# Swapping residues in an antibody Fv against a Peribacillus protein

The target is an ORF6C domain-containing protein from Peribacillus, possibly just one domain of it.

Target sequence: MIQPTLLGTGEKRRIQIGVARRVFEIAEDKLEAAKLFEKLYRDIKIQFGVSTYKDLNSKDVQSVLLLIENWSP

Starting Fv, numbered sequentially along each chain: VH: QVQLVQSGAEVKKPGSSVKVSCKASGGTFTNYYIHWVRQAPGQGLEWIGRISMNNGKTNYNQKFKGRATITADKSTSTAYMELSSLRSEDTAVYYCAREERDYGFGLDYWGQGTLVTVSS VL: QIQLTQSPSSLSASVGDRVTITCSASSSVFFLYWYQQKPGKAPKAWIYYTDELYSGVPSRFSGSGSGTDYTLTISSLQPEDFATYYCQQQYLGRTTFGGGTKVEIK

Predicted structure:
């Protein structure tokens, strides 16, 4: 039986960095970047069934990072 | 162990072009960028641009748009930077540096530098 | 294009001194990096993500900051710390470096 574990500060930072780097890899300007941030965070929330990425289970962090790595809009 | 080995020093006349190579070896050659950074004598670091070794996408410092061209040959794990219309202020050491794509740990491996001297 | 202004451009200090260097950005950056460079050598990665030390970097080094204002601090300067330090940022696939801060022996 696995108990849910909240994200630590370091895990939240890894997700934030991953999202920003992926968005900046795709976006050509500030307006596009803002839209992609919203879209990527939304896709993460949908895939993992949470209302904010901060509610992700620590056991899912690697799966979230893989989603980000392979993400396209 | 990742190593970046650059081509040798060059002496050029104003108005000509230079092409510097950067060969990556060792370690896993996967999702990363090669950056080009130069340093004029007694001056700071100046970013020229980067190329994705995965898909060839480039980004340039606007200062060098139209003069710098960054390319890659994936089969030889080699990146190139060509600078045209050289002037004396382009005299500098030109570095290549690696950045891992997904985690962004900064420019973690640097080549030895290539001195390009532009003089008449 | 984001500009990074380092301050001071140079400083003289004695072994054992506490040293603080600043890096100010023209607009907010997401994360900031620091590099150490000694004469005749390529820069070395020193601090990433504002405050994370690269492997092998002594614990007397620390980084902090957010938004536009960032610092690198050496709590007790050692002889091997005399070098030039550069900050760096990335935004939309583009990178800029600060002008550097040269730390010299007093």
């Amino acid at each position: 039986m696995i108990q849910p574990t909240l994200l630590g500060t370091g895990e939240k930072r890894r997700i934030q960095i991953g999202v920003a780097r992926r968005v900046f890899e795709i976006a050509e300007d500030k307006l596009e970047a803002a839209k992609l941030f919203e879209k990527l965070y939304r896709d993460i929330k949908i895939q993992f069934g949470v209302s904010t990425y901060k509610d992700l289970n620590s056991k899912d962090v690697q799966s979230v990072l893989l989603l980000i790595e392979n993400w396209s809009p | 162990q990742v190593q970046l080995v650059q081509s040798g020093a060059e002496v050029k006349k104003p108005g000509s072009s230079v092409k510097v190579s950067c060969k990556a070896s060792g370690g896993t050659f996967t999702n990363y960028y090669i950056h080009w950074v130069r340093q004029a004598p007694g001056q700071g670091l100046e970013w020229i641009g980067r190329i994705s070794m995965n898909n060839g996408k480039t980004n340039y410092n606007q200062k060098f748009k139209g003069r710098a061209t960054i390319t890659a040959d994936k089969s030889t794990s080699t990146a190139y930077m060509e600078l045209s219309s050289l002037r004396s202020e382009d005299t500098a050491v030109y570095y290549c540096a690696r950045e891992e794509r997904d985690y962004g740990f900064g420019l973690d491996y640097w080549g030895q530098g290539t001195l390009v001297t532009v003089s008449s | 294009q984001i500009q990074l202004t380092q301050s001071p451009s140079s400083l003289s200090a004695s072994v054992g001194d506490r040293v603080t260097i600043t890096c100010s950005a023209s607009s907010s950056v997401f994360f900031l990096y620091w590099y150490q460079q000694k004469p005749g050598k390529a820069p070395k990665a020193w601090i990433y993500y504002t405050d994370e030390l690269y492997s092998g970097v002594p614990s007397r080094f620390s980084g902090s900051g957010s938004g536009t204002d960032y610092t690198l601090t050496i709590s007790s300067l050692q002889p091997e710390d005399f070098a030039t330090y550069y900050c760096q940022q990335q935004y939309l696939g583009r990178t800029t470096f600060g002008g550097g801060t040269k730390v010299e022996i007093k």

Every structure and binding outcome here is a prediction from a computed interface, not a measurement.

## 1. Light D51W

Does the light D51W variant still hold onto the target as well as the starting design? No, it is predicted to hold on less well. The swap replaces a small acidic side chain in CDR-L2 with a bulky aromatic one. Neither version can be placed reliably on the target, so contacts cannot explain the loss. The starting design remains the current lead.

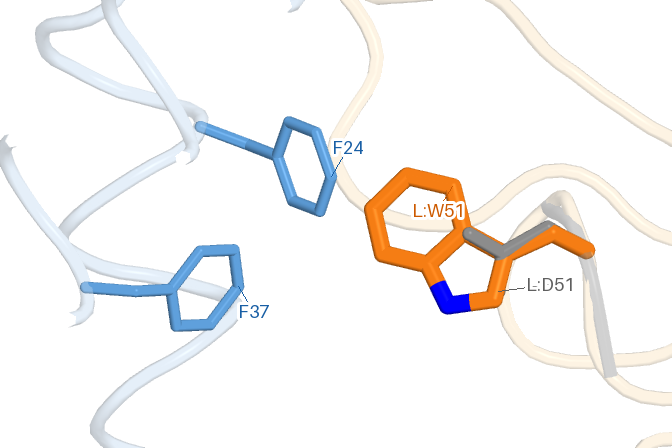
Light D51W near target F24 and F37, with the old binder laid onto the new pose, the old side chain gray, the new one orange and target residues blue. Here and below, any dashes link polar atoms that lie close in one sampled model; some don't hold up in repeat predictions, and the text doesn't count them.

## 2. Light Y91F

Does light Y91F weaken binding? Yes, in the prediction it does. This CDR-L3 position keeps its aromatic ring and loses only the hydroxyl. With both poses uncertain, no partner can be assigned to that hydroxyl. Tyrosine stays.

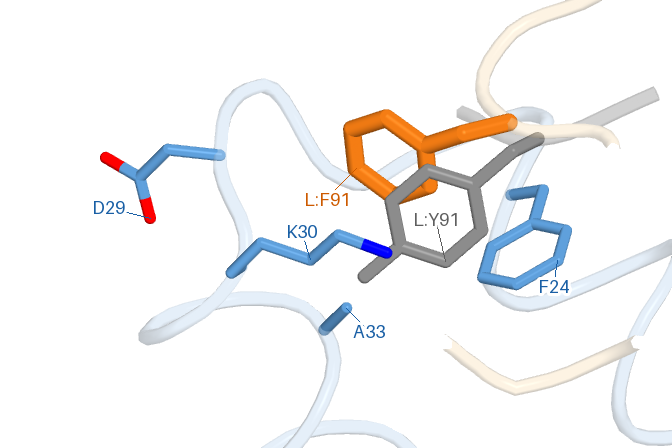
Light Y91F with target F24, D29, K30 and A33.

## 3. Heavy G104E

What is the net effect of giving the current lead heavy G104E? A net loss in predicted binding. Glutamate adds bulk and negative charge at a flexible point in CDR-H3. There is no dependable pose to show which matters, and the swap is dropped.

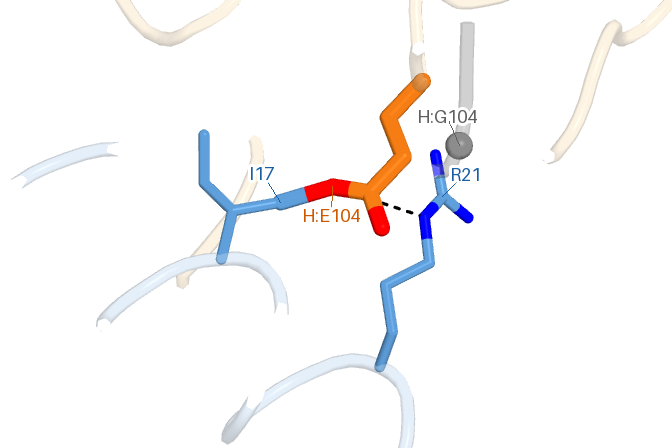
Heavy G104E with target I17 and R21.

## 4. Heavy G104L

Would heavy G104L likely compromise the binder's hold? Yes, the hold is expected to loosen. A hydrophobic side chain fares worse than glycine, as the charged one does. The loop may need glycine's small size or backbone freedom, though the placement is too uncertain to confirm this. Glycine is kept.

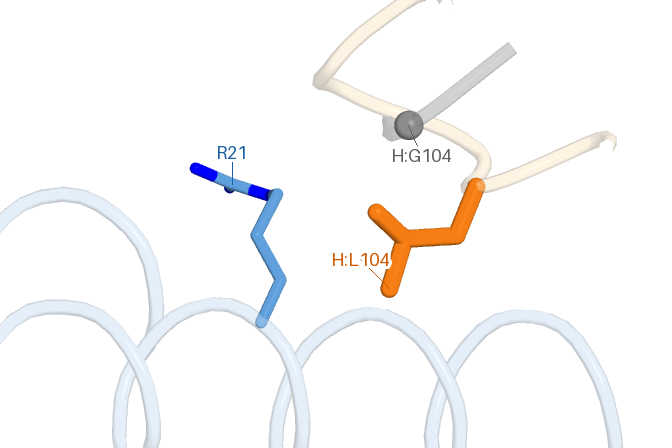
Heavy G104L with target R21.

## 5. Heavy D102Y and light F31Y

With heavy D102Y and light F31Y together, does the binder hold on as well as before? No, its computed hold is weaker. An acid in CDR-H3 becomes aromatic, and a ring in CDR-L1 gains a hydroxyl. The pose remains unresolved, and neither swap can be blamed alone. Both are set aside.

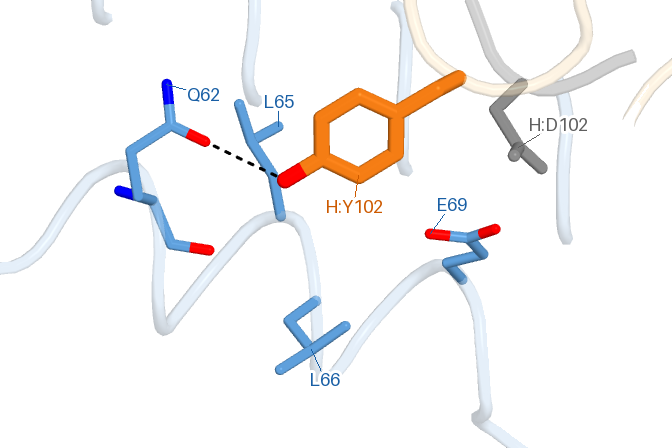
Heavy D102Y with target Q62, L65, L66 and E69.

## 6. Light F30D

Does light F30D weaken binding? Yes, it is predicted to. CDR-L1 trades a hydrophobic ring for a short acid that is costly to bury. Lost nonpolar surface is a possible cause, but there are no trustworthy contacts to compare. The current lead stands.

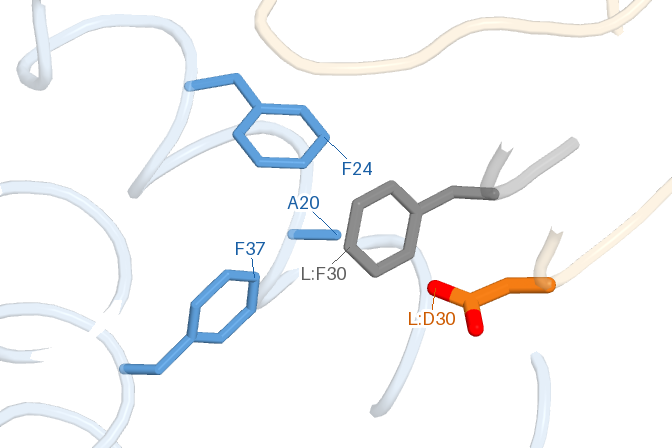
Light F30D with target A20, F24 and F37.

## 7. Heavy G104S and light Y49H

What is the net effect of combining heavy G104S with light Y49H? A net loss in modelled binding. The CDR-H3 glycine gains a small polar side chain, while CDR-L2 takes a smaller ring. The result fits a preference for heavy G104, but the histidine could equally be responsible, and no settled pose separates them. Neither is kept.

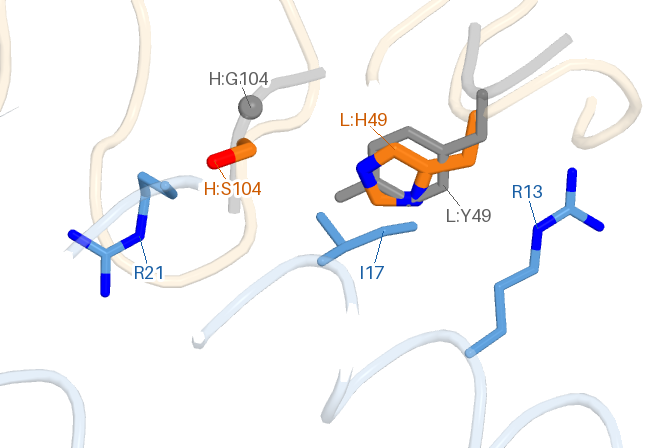
Light Y49H and heavy G104S with target R13, I17 and R21.

## 8. Light G93K

Would light G93K likely compromise the binder's hold? Unlikely; the hold is predicted to tighten greatly, and this variant becomes the current lead.

The Fv now takes a well-defined position on the target. The new lysine in CDR-L3 lies against target E25 and forms a salt bridge with target E28. Glycine has no side chain to offer this acidic stretch, whereas lysine brings a long hydrocarbon stem and a positive tip. That match plausibly anchors the whole pose.

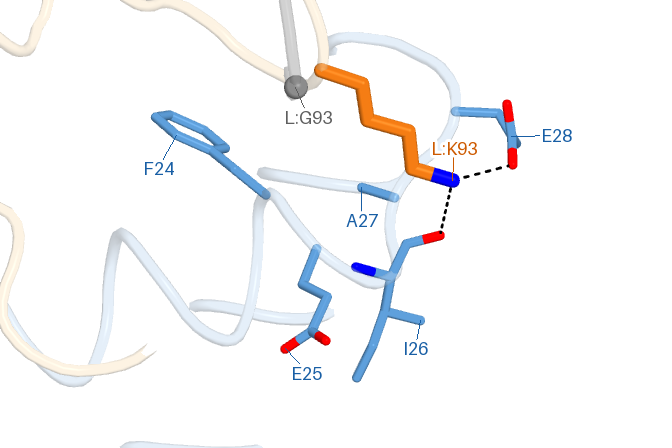
Light G93K with target F24, E25, I26, A27 and E28.

## 9. Heavy R101L and light Y91H

Does a variant with heavy R101L and light Y91H hold on as well as the current lead? No, it is predicted to hold on far less well.

In the current lead, heavy R101 in CDR-H3 rests against target E25 and forms a salt bridge with it. It also makes a backbone hydrogen bond to target R21, though it sits near the like charge of target R22. Light Y91 contacts target F24 and K30. After the swaps, the binder has no clear placement. Leucine cannot pair with an acid, and histidine offers a smaller, more polar ring, so either could contribute. Both are discarded.

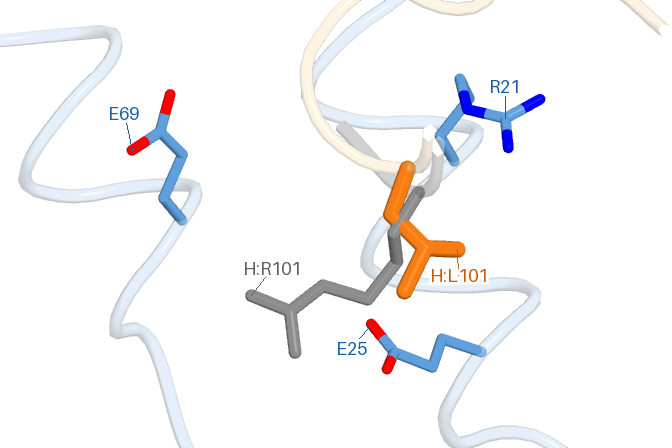
Heavy R101L with target R21, E25 and E69, the variant laid onto the earlier design's pose.

## 10. Light Y33K

Does light Y33K weaken binding? No, predicted binding looks about the same. This CDR-L1 tyrosine only grazes target R21, and lysine finds no lasting partner.

The pose shifts, however. Heavy R101 leaves target E25 for a salt bridge with target E69. A backbone hydrogen bond to target R21 passes from heavy E100 to heavy G104, and heavy F105 settles against target A20. The gains and losses seem to cancel, and the current lead is unchanged.

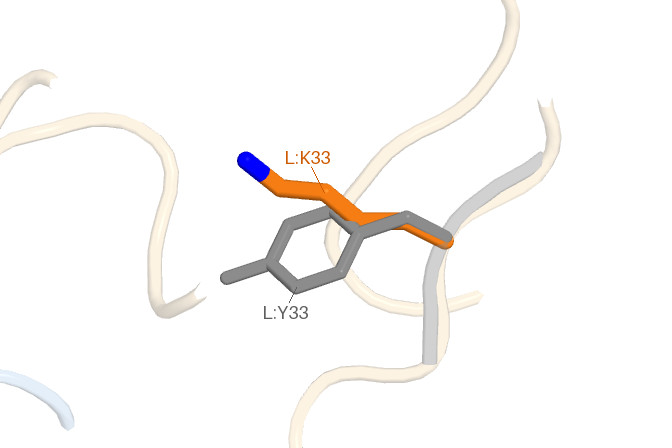
Light Y33K, with the old binder laid onto the new pose and no target residue near enough to draw.

## 11. Light L92T

What is the net effect of altering the current lead with light L92T? A large net loss in predicted binding. The CDR-L3 leucine lies against target F24 and D29, and with threonine the pose becomes uncertain. Shorter and more polar, threonine probably cannot cover the target's F24 ring in the same way. Leucine stays.

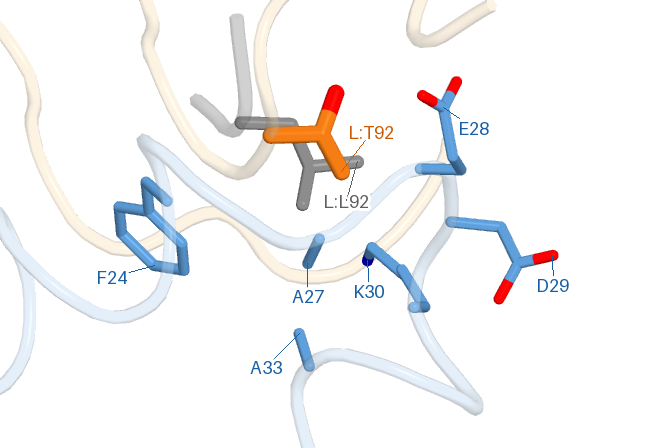
Light L92T with target F24, A27, E28, D29, K30 and A33.

## 12. Light F31D

Would light F31D likely compromise the binder's hold? Yes, a weaker hold is predicted. The phenylalanine nestles among target I17, A20, R21 and F24, a largely nonpolar patch along one helix face. Aspartate gives up that packing for a salt bridge with target R13.

Elsewhere, heavy Y33 gains a hydrogen bond to target E25, and light K93 reaches target F24. But light Y49 and Q90 lose their hydrogen bonds to target R13 and R21 respectively, and light Y91 leaves target K30. The new charge pair apparently cannot repay the loss of a well-seated ring, so the swap is dropped.

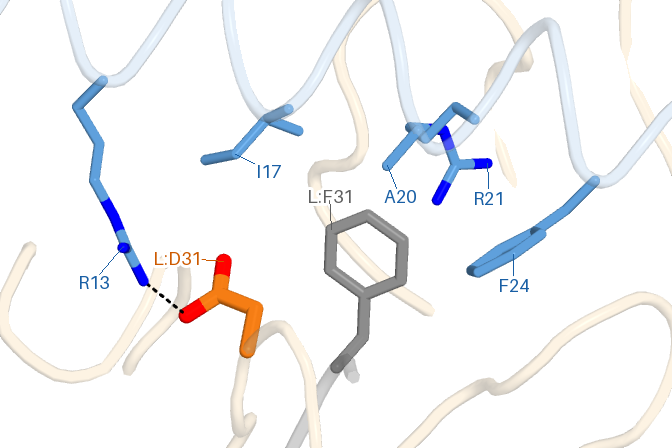
Light F31D with target R13, I17, A20, R21 and F24.

## 13. Heavy D102V

Does the heavy D102V variant still hold onto the target as well as before? Yes, and it is predicted to hold even better, making it the current lead.

The CDR-H3 aspartate presses against target E69, putting negative charges side by side. Valine keeps that contact without the charge, touches target G18 and makes a backbone hydrogen bond to target R21. Heavy Y103 now leans on target L65 and hydrogen-bonds to its backbone, while heavy Y33 bonds to target E25. Relieving the repulsion probably lets the loop sit closer.

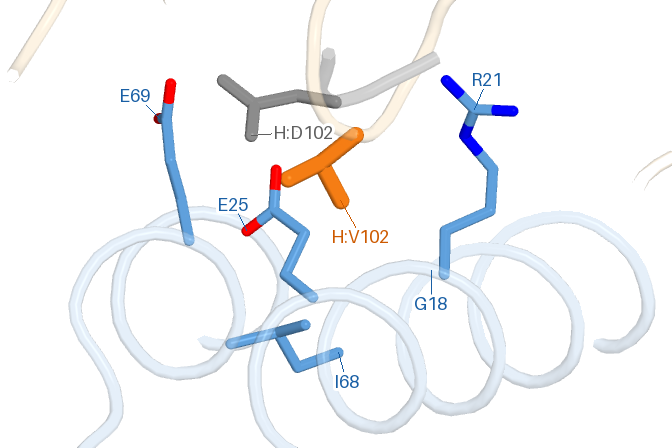
Heavy D102V with target G18, R21, E25, I68 and E69.

## 14. Heavy V102I and light F30I

Do heavy V102I and light F30I together weaken binding? No, they strengthen it in the prediction, and both enter the current lead.

Heavy I102 is a carbon larger than valine. It keeps target G18 and E69 and extends its packing to target R21, R22 and E25, though without valine's backbone hydrogen bond. Light I30 retains the contact with target F24 but gives up target A20, and light Y33 loses a hydrogen bond to target R21. The broader packing in CDR-H3 is a plausible source of the gain, but neither swap is tested alone.

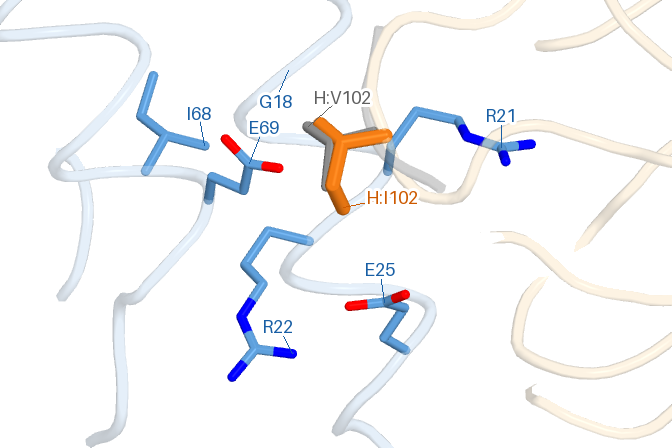
Heavy V102I with target G18, R21, R22, E25, I68 and E69.

## 15. Heavy E100Y

What is the net effect of giving the current lead heavy E100Y? Essentially none on computed binding. The CDR-H3 glutamate makes a backbone hydrogen bond to target R21, while tyrosine makes no consistent contact.

Heavy I102 gains packing against target I68, as does light Y49 against target R13. On the other side, heavy Y103 loses target G18 and its bond to the backbone of target L65, and heavy R50 nears the like-charged target R21. These changes appear to balance, and the swap is not kept.

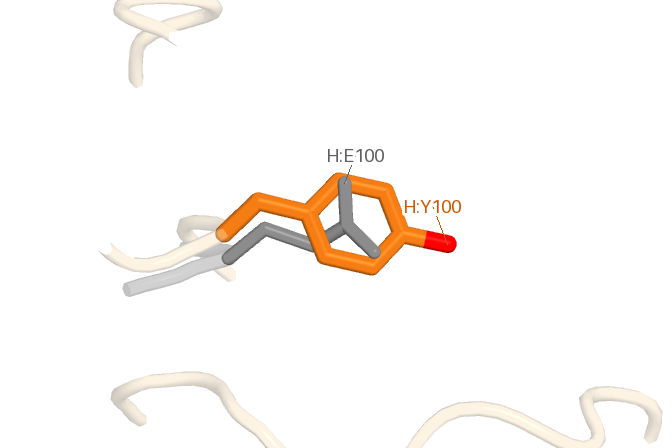
Heavy E100Y, with no target residue near enough to draw.

## The resulting design

The best design overall comes from trial 14 and carries light G93K, light F30I and heavy D102I. It is predicted to bind far better than the start, with a confidently modelled interface.

Final sequence: VH: QVQLVQSGAEVKKPGSSVKVSCKASGGTFTNYYIHWVRQAPGQGLEWIGRISMNNGKTNYNQKFKGRATITADKSTSTAYMELSSLRSEDTAVYYCAREERIYGFGLDYWGQGTLVTVSS VL: QIQLTQSPSSLSASVGDRVTITCSASSSVIFLYWYQQKPGKAPKAWIYYTDELYSGVPSRFSGSGSGTDYTLTISSLQPEDFATYYCQQQYLKRTTFGGGTKVEIK

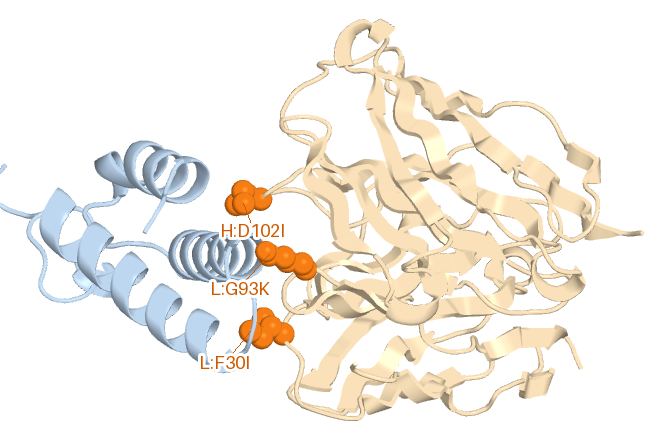
The final complex, with the target pale blue, the binder pale orange and side chains that differ from the start as orange spheres.

## What does this target want from a binder?

The predictions favor hydrophobic cover around target F24. Light F31 spans target I17, A20, R21 and F24, while light I30, Y91 and L92 also gather at that ring. Keep an aromatic at light 31, tyrosine at light 91 and leucine at light 92.

Around this patch, they favor complementary charges. Light K93 pairs with target E28, heavy R101 with target E25, heavy E99 with target R21, and light D51 and E52 with target R13. Near target E69 they favor a branched nonpolar residue at heavy 102, with heavy Y103 resting on target G18 and L65.

They argue against an acid at heavy 102, light 30 or light 31, a short polar residue at light 92, tryptophan at light 51, and the replacements tried for heavy G104. Here, a new salt bridge improves predicted binding when it adds to the packing, but not when it comes at the cost of a well-packed side chain.